# Fitting a helical minibinder to an archaeal exosome protein

This site on an exosome protein from the TACK group of archaea poses a mixed chemical problem. Its strands and loops set hydrophobic side chains among charged groups and exposed backbone, and a binder must cover the former without stranding the latter.

Target: MMKMEISFIVHATEDYDKILNALKNTLGVETRRFSRRDLSGHYGNPLIYCKINLDSRESNTVLTRIRDRLDPIDLQFLKQSIDEYYDRNSLYIRLDKQYLCKGQVKFVITDPIKIVVRNIKLDRLMKILFE

Starting binder: NEEEEEEAIEERFDLSRLSREIERSIRAAPPGSEAGRAYSSLYEFLQEVLSSADQFSAEVLLELLDDIEDTFSALRRRYDLQ

Co-folded model of the target and the binder:
Amino acid sequence: MMKMEISFIVHATEDYDKILNALKNTLGVETRRFSRRDLSGHYGNPLIYCKINLDSRESNTVLTRIRDRLDPIDLQFLKQSIDEYYDRNSLYIRLDKQYLCKGQVKFVITDPIKIVVRNIKLDRLMKILFE
Amino acid sequence: NEEEEEEAIEERFDLSRLSREIERSIRAAPPGSEAGRAYSSLYEFLQEVLSSADQFSAEVLLELLDDIEDTFSALRRRYDLQ
């Protein structure tokens, strides 16, 4: 059965509640179940590590929300280059926090909302994302 | 238990090598480039994680290091294949 893991790091300059609200409002994630680990660096700024595991129904909801809101350039690149995001029955995508806070979905490389969708066959994933 | 966890991290991650490889990518990037800034930002985050390593459980530290390595791989695909 398909499952999804969402994880991210909140840096000292970022607003934890704002990011969680963005996940709830933009992607439909029930955010009360996020684990939160507050970390105090020896010489660094405090960090918050957040993680949630979603079941198959929740995963499908989030995936469809992503598809519907993903920047058209990123969606086209995802479709044309799916093998860069999909490996071993899992999809790996990385979303921009600031765009998400604006109700928009855009891919980013650094400091992402990291999303891993597991146990999904490529044919099914392609149907959800592109059909 | 702590020694076993530290050994597992060191076995999975050669932290000196990871730091050196990212630093090498910084030096190889064109001055003032988007690539150079991205690698530098990742390097700084890695140094913050390493300097704070005693504040993390082994599980959390491994997850952070996995994310750093995943990010580095993505950056190399984006910038080093050009």

Every structure and binding outcome here is a computed prediction, with no experimental measurement behind it.

The binder meets the target mainly through helices 3 and 4. Each mutant is built on and compared with the reference, the best design up to that point.

## The central strands

True or false: S41Q with V60L is predicted to favor binding over the starting design. True, and the mutant becomes the reference. Neither original residue holds a steady contact. Now Q41 in helix 3 hydrogen-bonds to target T110, and L60 in helix 4 rests against target Y49. Longer side chains plausibly close both gaps, though their contributions cannot be separated.

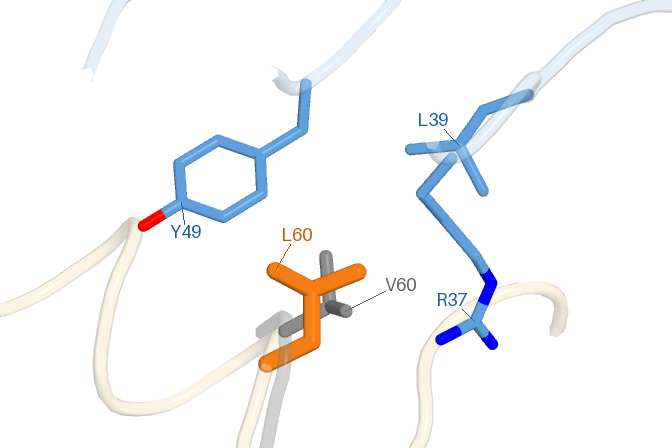
V60L near target R37, L39 and Y49, with the old side chain gray, the new one orange and target residues blue. The close-ups each come from a single predicted structure, whose polar contacts are dashed; some don't hold up in repeat predictions, and the text doesn't count them.

Is predicted binding better after D70E, or not? Not better; it is about unchanged, so D70 stays. Either acid at this helix 4 position only grazes target R94 and K114, and the extra methylene yields no salt bridge.

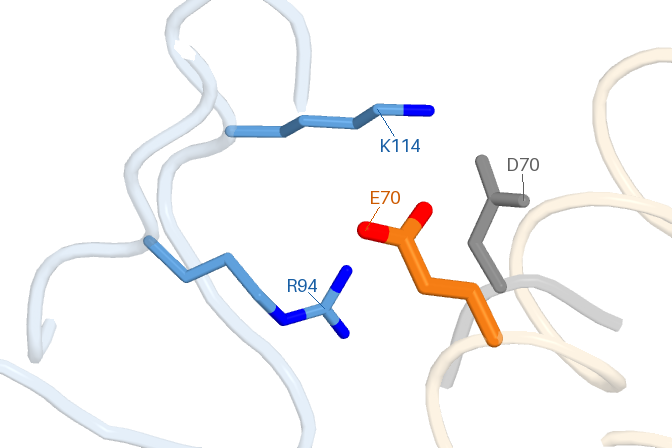
D70E beside target R94 and K114.

How would you classify F45A with E63A: affinity-enhancing, affinity-reducing or neutral? Strongly affinity-reducing, by prediction, and it is dropped. In the reference, F45 of helix 3 covers target I9 and H11, while E63 of helix 4 hydrogen-bonds to target Y49 and forms a salt bridge with target K51. Alanine offers neither ring nor charge, and the mutant cannot be placed reliably on the target.

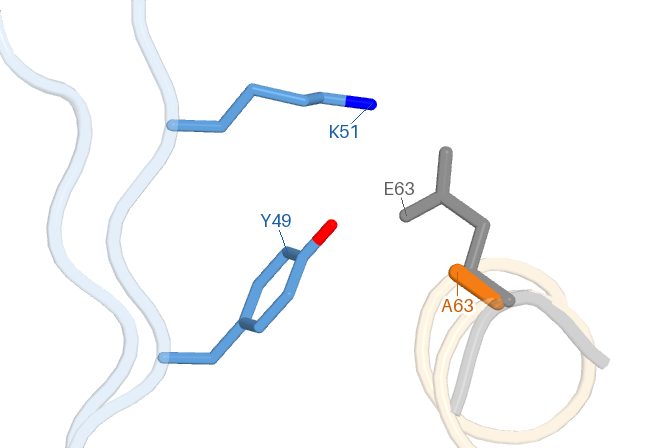
E63A overlaid on the reference pose, with target Y49 and K51.

## The H42 and I109 loops

Does R17Q with E48D strengthen binding? Yes, in the model, and both are carried forward. Position 17 in helix 2 makes no lasting contact either way. In helix 3, E48 only brushes target N45, whereas D48 nestles against target G41 and L47 and hydrogen-bonds to the backbone and side chain of target H42. Binder Q47 and S51 also engage H42, although binder L64 leaves target I9. The shorter acid probably fits this loop better, but it is not tested alone.

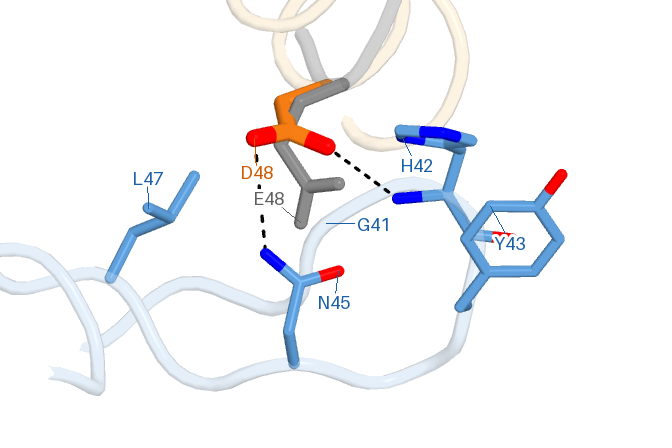
E48D with target G41, H42, Y43, N45 and L47.

What do you predict for complex formation after S73R with A74L? It is predicted to be favored, giving a new reference. In helix 4, A74 hardly reaches target I109, but L74 lies against both I109 and target R94. Position 73 stays out of steady contact, while binder R77 gains a salt bridge to target E84. Added hydrophobic cover is a plausible cause, though R73 may contribute indirectly.

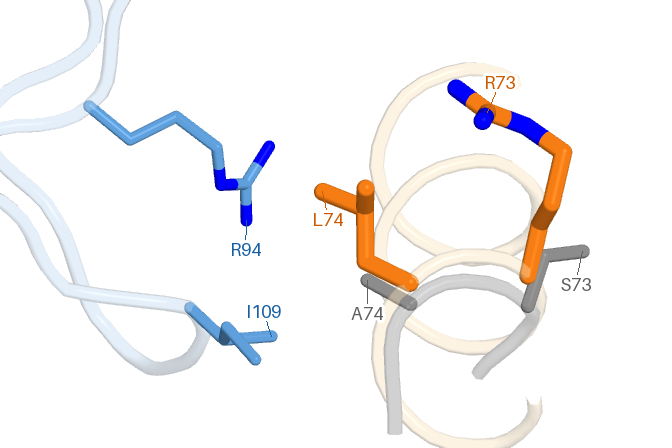
A74L and S73R, with target R94 and I109.

In brief, what is the expected effect of L60H with L75A? They are expected to diminish binding sharply, and neither is kept. H60 still meets target Y49, but A75 in helix 4 scarcely touches the target I109 and T110 patch that L75 covers. Binder L74 also loses I109, and binder D67 loses a salt bridge to target K114. Lost bulk may explain the drop, as may the more polar histidine.

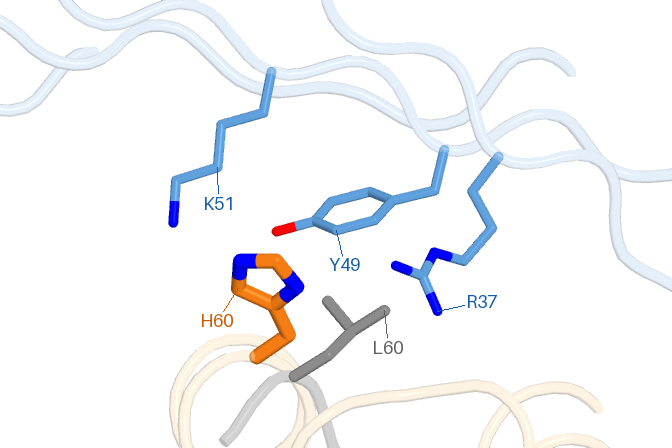
L60H among target R37, Y49 and K51.

## The edge from R37 to H42

True or false: Q55E is predicted to favor binding. False; it is predicted to disfavor it, so Q55 remains. At the end of helix 3, Q55 leans on target L39, and its backbone hydrogen-bonds to target R37. E55 only skims target L39 and S40. A charge is presumably harder to accommodate here than a neutral amide.

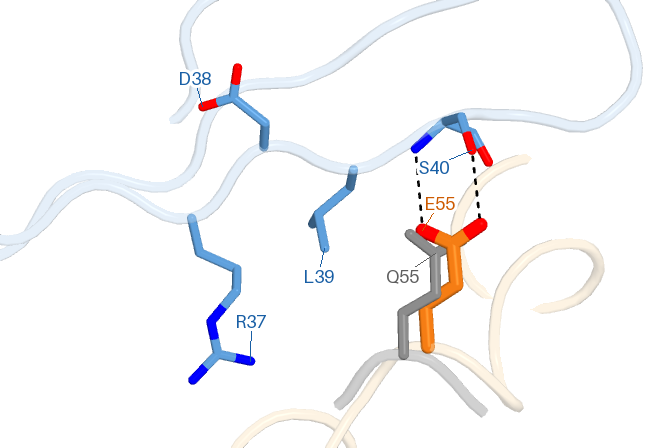
Q55E beside target R37, D38, L39 and S40.

Is modelled binding better after F56E with R78L? No, it is roughly unchanged, and the reference stands. E56, in the loop after helix 3, keeps phenylalanine's contact with target L39 and adds a salt bridge to target R37. L78 in helix 4 touches target I109, as arginine does. Binder S51 gains a hydrogen bond to the target backbone while S52 loses one, so gains and losses may cancel.

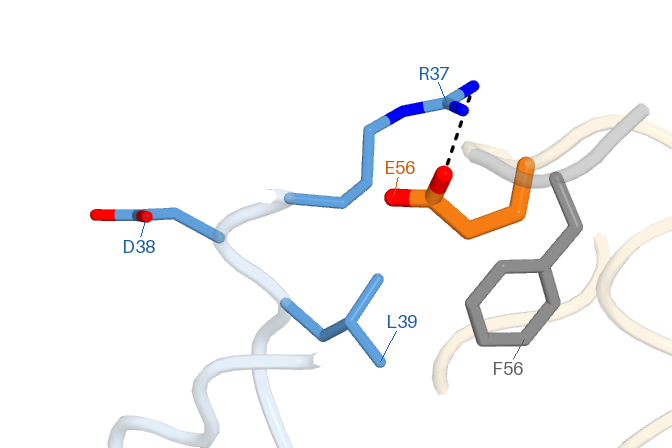
F56E near target R37, D38 and L39.

Is Q47L affinity-enhancing, affinity-reducing or neutral? It is predicted to be neutral and is not adopted. Glutamine and leucine at this helix 3 position both lie against target H42, suggesting that the contact does not need the amide.

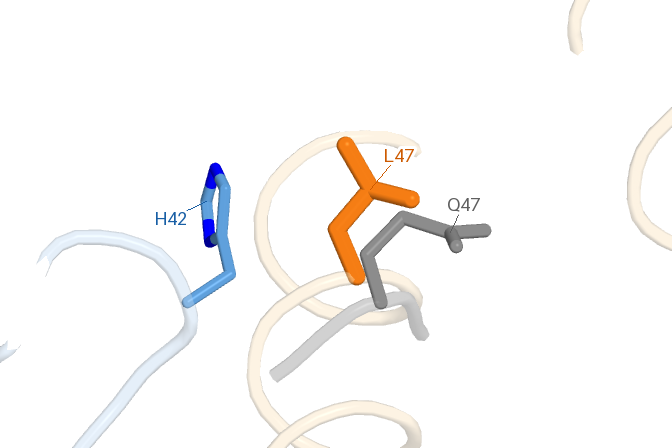
Q47L next to target H42.

Does Q41E with S51E strengthen binding? No, predicted binding gets weaker, and both are discarded. Binder Q41, by now only lightly touching target T110 and D111, loses steady contact as glutamate. In helix 3, E51 still touches target H42 but lacks serine's hydrogen bond to its backbone. Binder E44 and D48 lose their bonds to H42, and D48 its bond to target N45. Another acid may crowd this network.

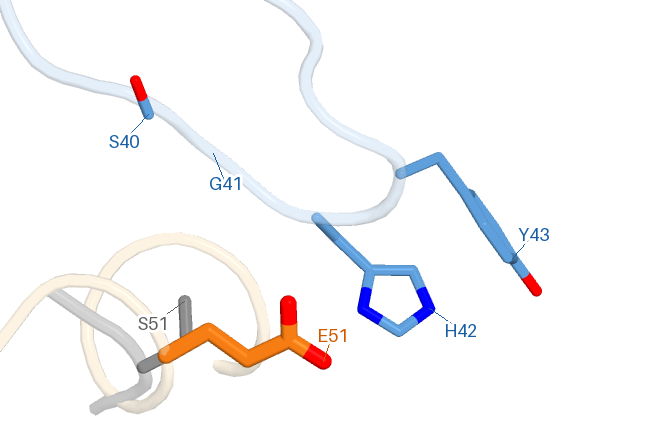
S51E with target S40, G41, H42 and Y43.

## Along helix 4

How should L64F with L74R affect complex formation? It is predicted to be disfavored, so both leucines stay. F64 keeps leucine's contact with target Y49 and also reaches target I9. R74 gives up target I109 and brings positive charge close to target R94, while the salt bridges from binder D67 to target K114 and binder R77 to target E84 disappear. Repulsion may outweigh anything the ring adds.

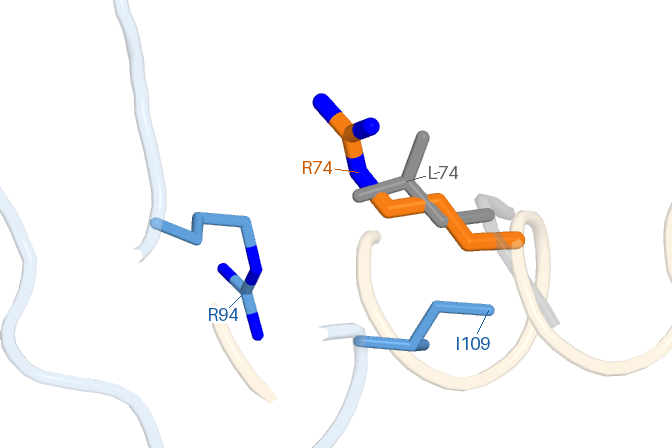
L74R with target R94 and I109.

What effect on binding is expected from L64I with L75Y? A large loss is expected, and the mutant is set aside. In the reference, L64 contacts target Y49, and L75 contacts target I109 and T110. With earlier branching at one position and a bulky ring at the other, no dependable binding arrangement emerges. Either shape change could be responsible.

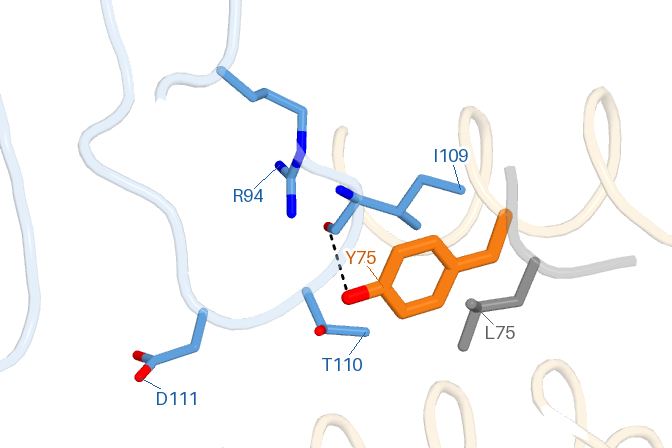
L75Y near target R94, I109, T110 and D111.

True or false: E63D with L74V is predicted to favor binding. False; predicted binding is far worse, and neither replacement is retained. D63 loses glutamate's links to target Y49 and K51 yet remains near the like charge of target E5. V74 keeps target I109 but loses R94, and binder D48 releases target N45. Both side chains appear too short.

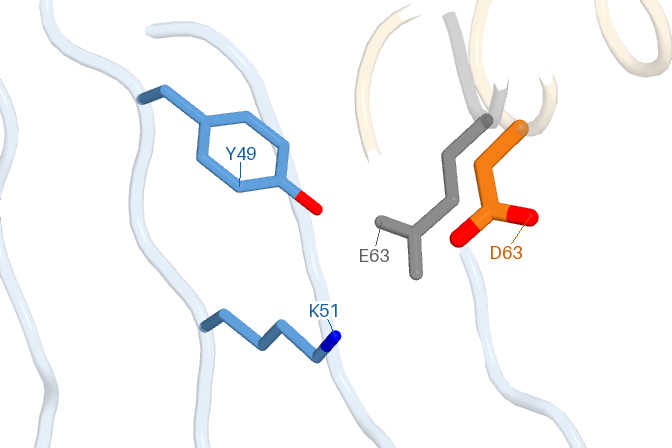
E63D beside target Y49 and K51.

## Helix 3 and the following loop

Is predicted binding better after Q41N with E44I? No, it is much worse, so the reference holds. Binder N41 loses glutamine's light contact with target T110 and D111. I44 cannot make glutamate's hydrogen bond to target H42 and merely brushes target N45. Binder Q47 shifts from H42 to target Y43, and binder D48 loses a bond to H42 and its contact with target L47, which binder F45 picks up. Disruption around H42 is a likely cost.

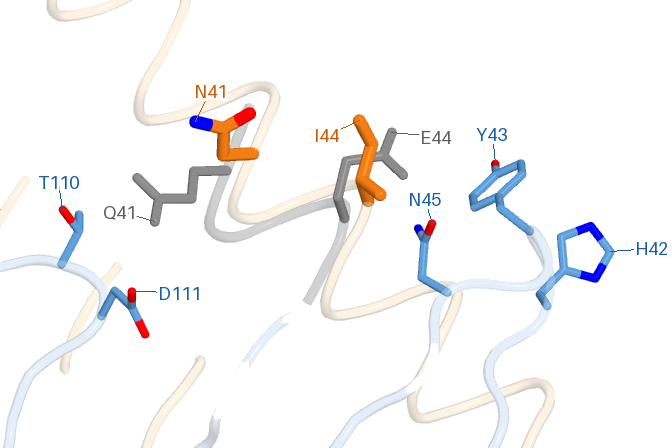
E44I and Q41N, with target H42, Y43, N45, T110 and D111.

Would you class F45K as affinity-enhancing, affinity-reducing or neutral? Strongly affinity-reducing, in the model, so F45 stays. Lysine barely reaches target I9, which the ring covers, and binder D48 loses its bond to target N45. This single replacement suggests a need for hydrophobic bulk, consistent with the earlier mutant containing F45A.

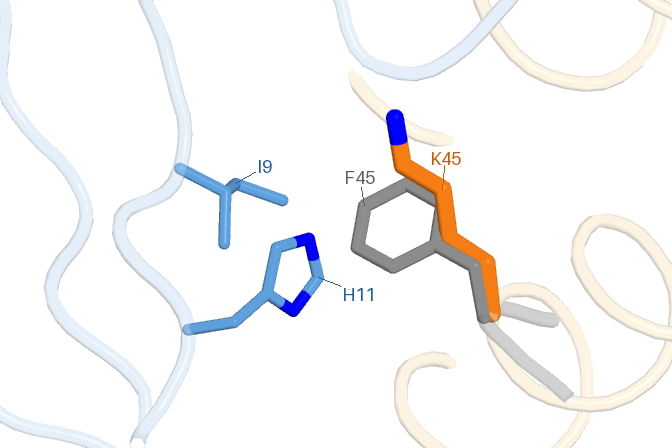
F45K beside target I9 and H11.

Does A38K with S52D strengthen binding? No, predicted binding is far weaker, and both are dropped. K38 turns alanine's faint contact with target T110 into packing and a hydrogen bond. D52 keeps serine's bond to the target S40 backbone and adds bonds to the S40 side chain and G41 backbone. However, binder E44 and D48 lose bonds to target H42, and D48 to target N45. The new contacts may come at that network's expense.

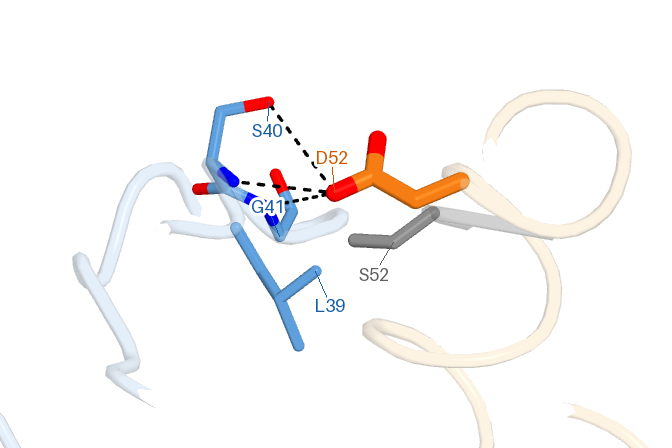
S52D with target L39, S40 and G41.

What do you predict for complex formation after F56M? It is predicted to be favored, and the mutant becomes the reference. Both side chains rest on target L39, while binder S52 loses its bond to target S40 and binder D67 its salt bridge to target K114. These contacts do not explain the gain.

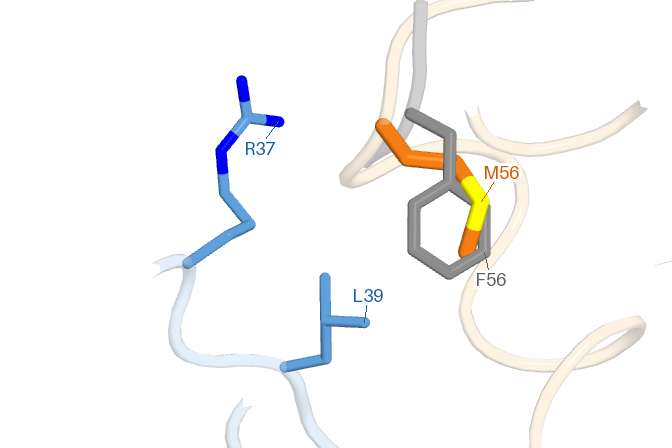
F56M near target R37 and L39.

## What this target wants

The best design carries R17Q, S41Q, E48D, F56M, V60L, S73R and A74L. It is predicted to bind far better than the start, with a confidently modelled interface.

Final binder: NEEEEEEAIEERFDLSQLSREIERSIRAAPPGSEAGRAYSQLYEFLQDVLSSADQMSAELLLELLDDIEDTFRLLRRRYDLQ

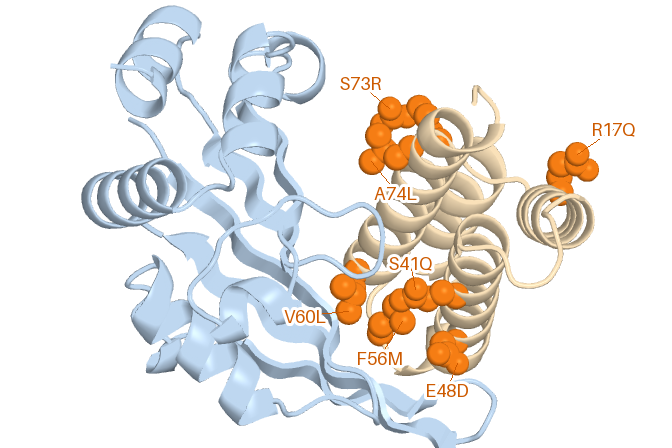
The final complex, with the target pale blue, the binder pale orange and side chains that differ from the start as orange spheres.

The predictions favor hydrophobic cover in several places: binder F45 over target I9 and H11, binder L60 and L64 against target Y49, and binder L74 and L75 on target I109. At binder position 56, methionine is preferred against target L39.

They also favor polar side chains with suitable reach. Binder E44, D48 and S51 hydrogen-bond to the target H42 loop, while neutral Q55 sits by target R37 and S40. Binder E63 reaches target Y49 and K51, binder D67 and T71 engage target R94, and binder R77 pairs with target E84.

The models argue against lysine at binder position 45 and glutamate at 55. Less certainly, because these replacements come in pairs, they discourage shortening binder 63, 74 or 75, placing positive charge beside target R94, and adding acids at binder 51 or 52. An extra contact is not reliably a predicted gain, especially when the bonds around target H42 are lost with it.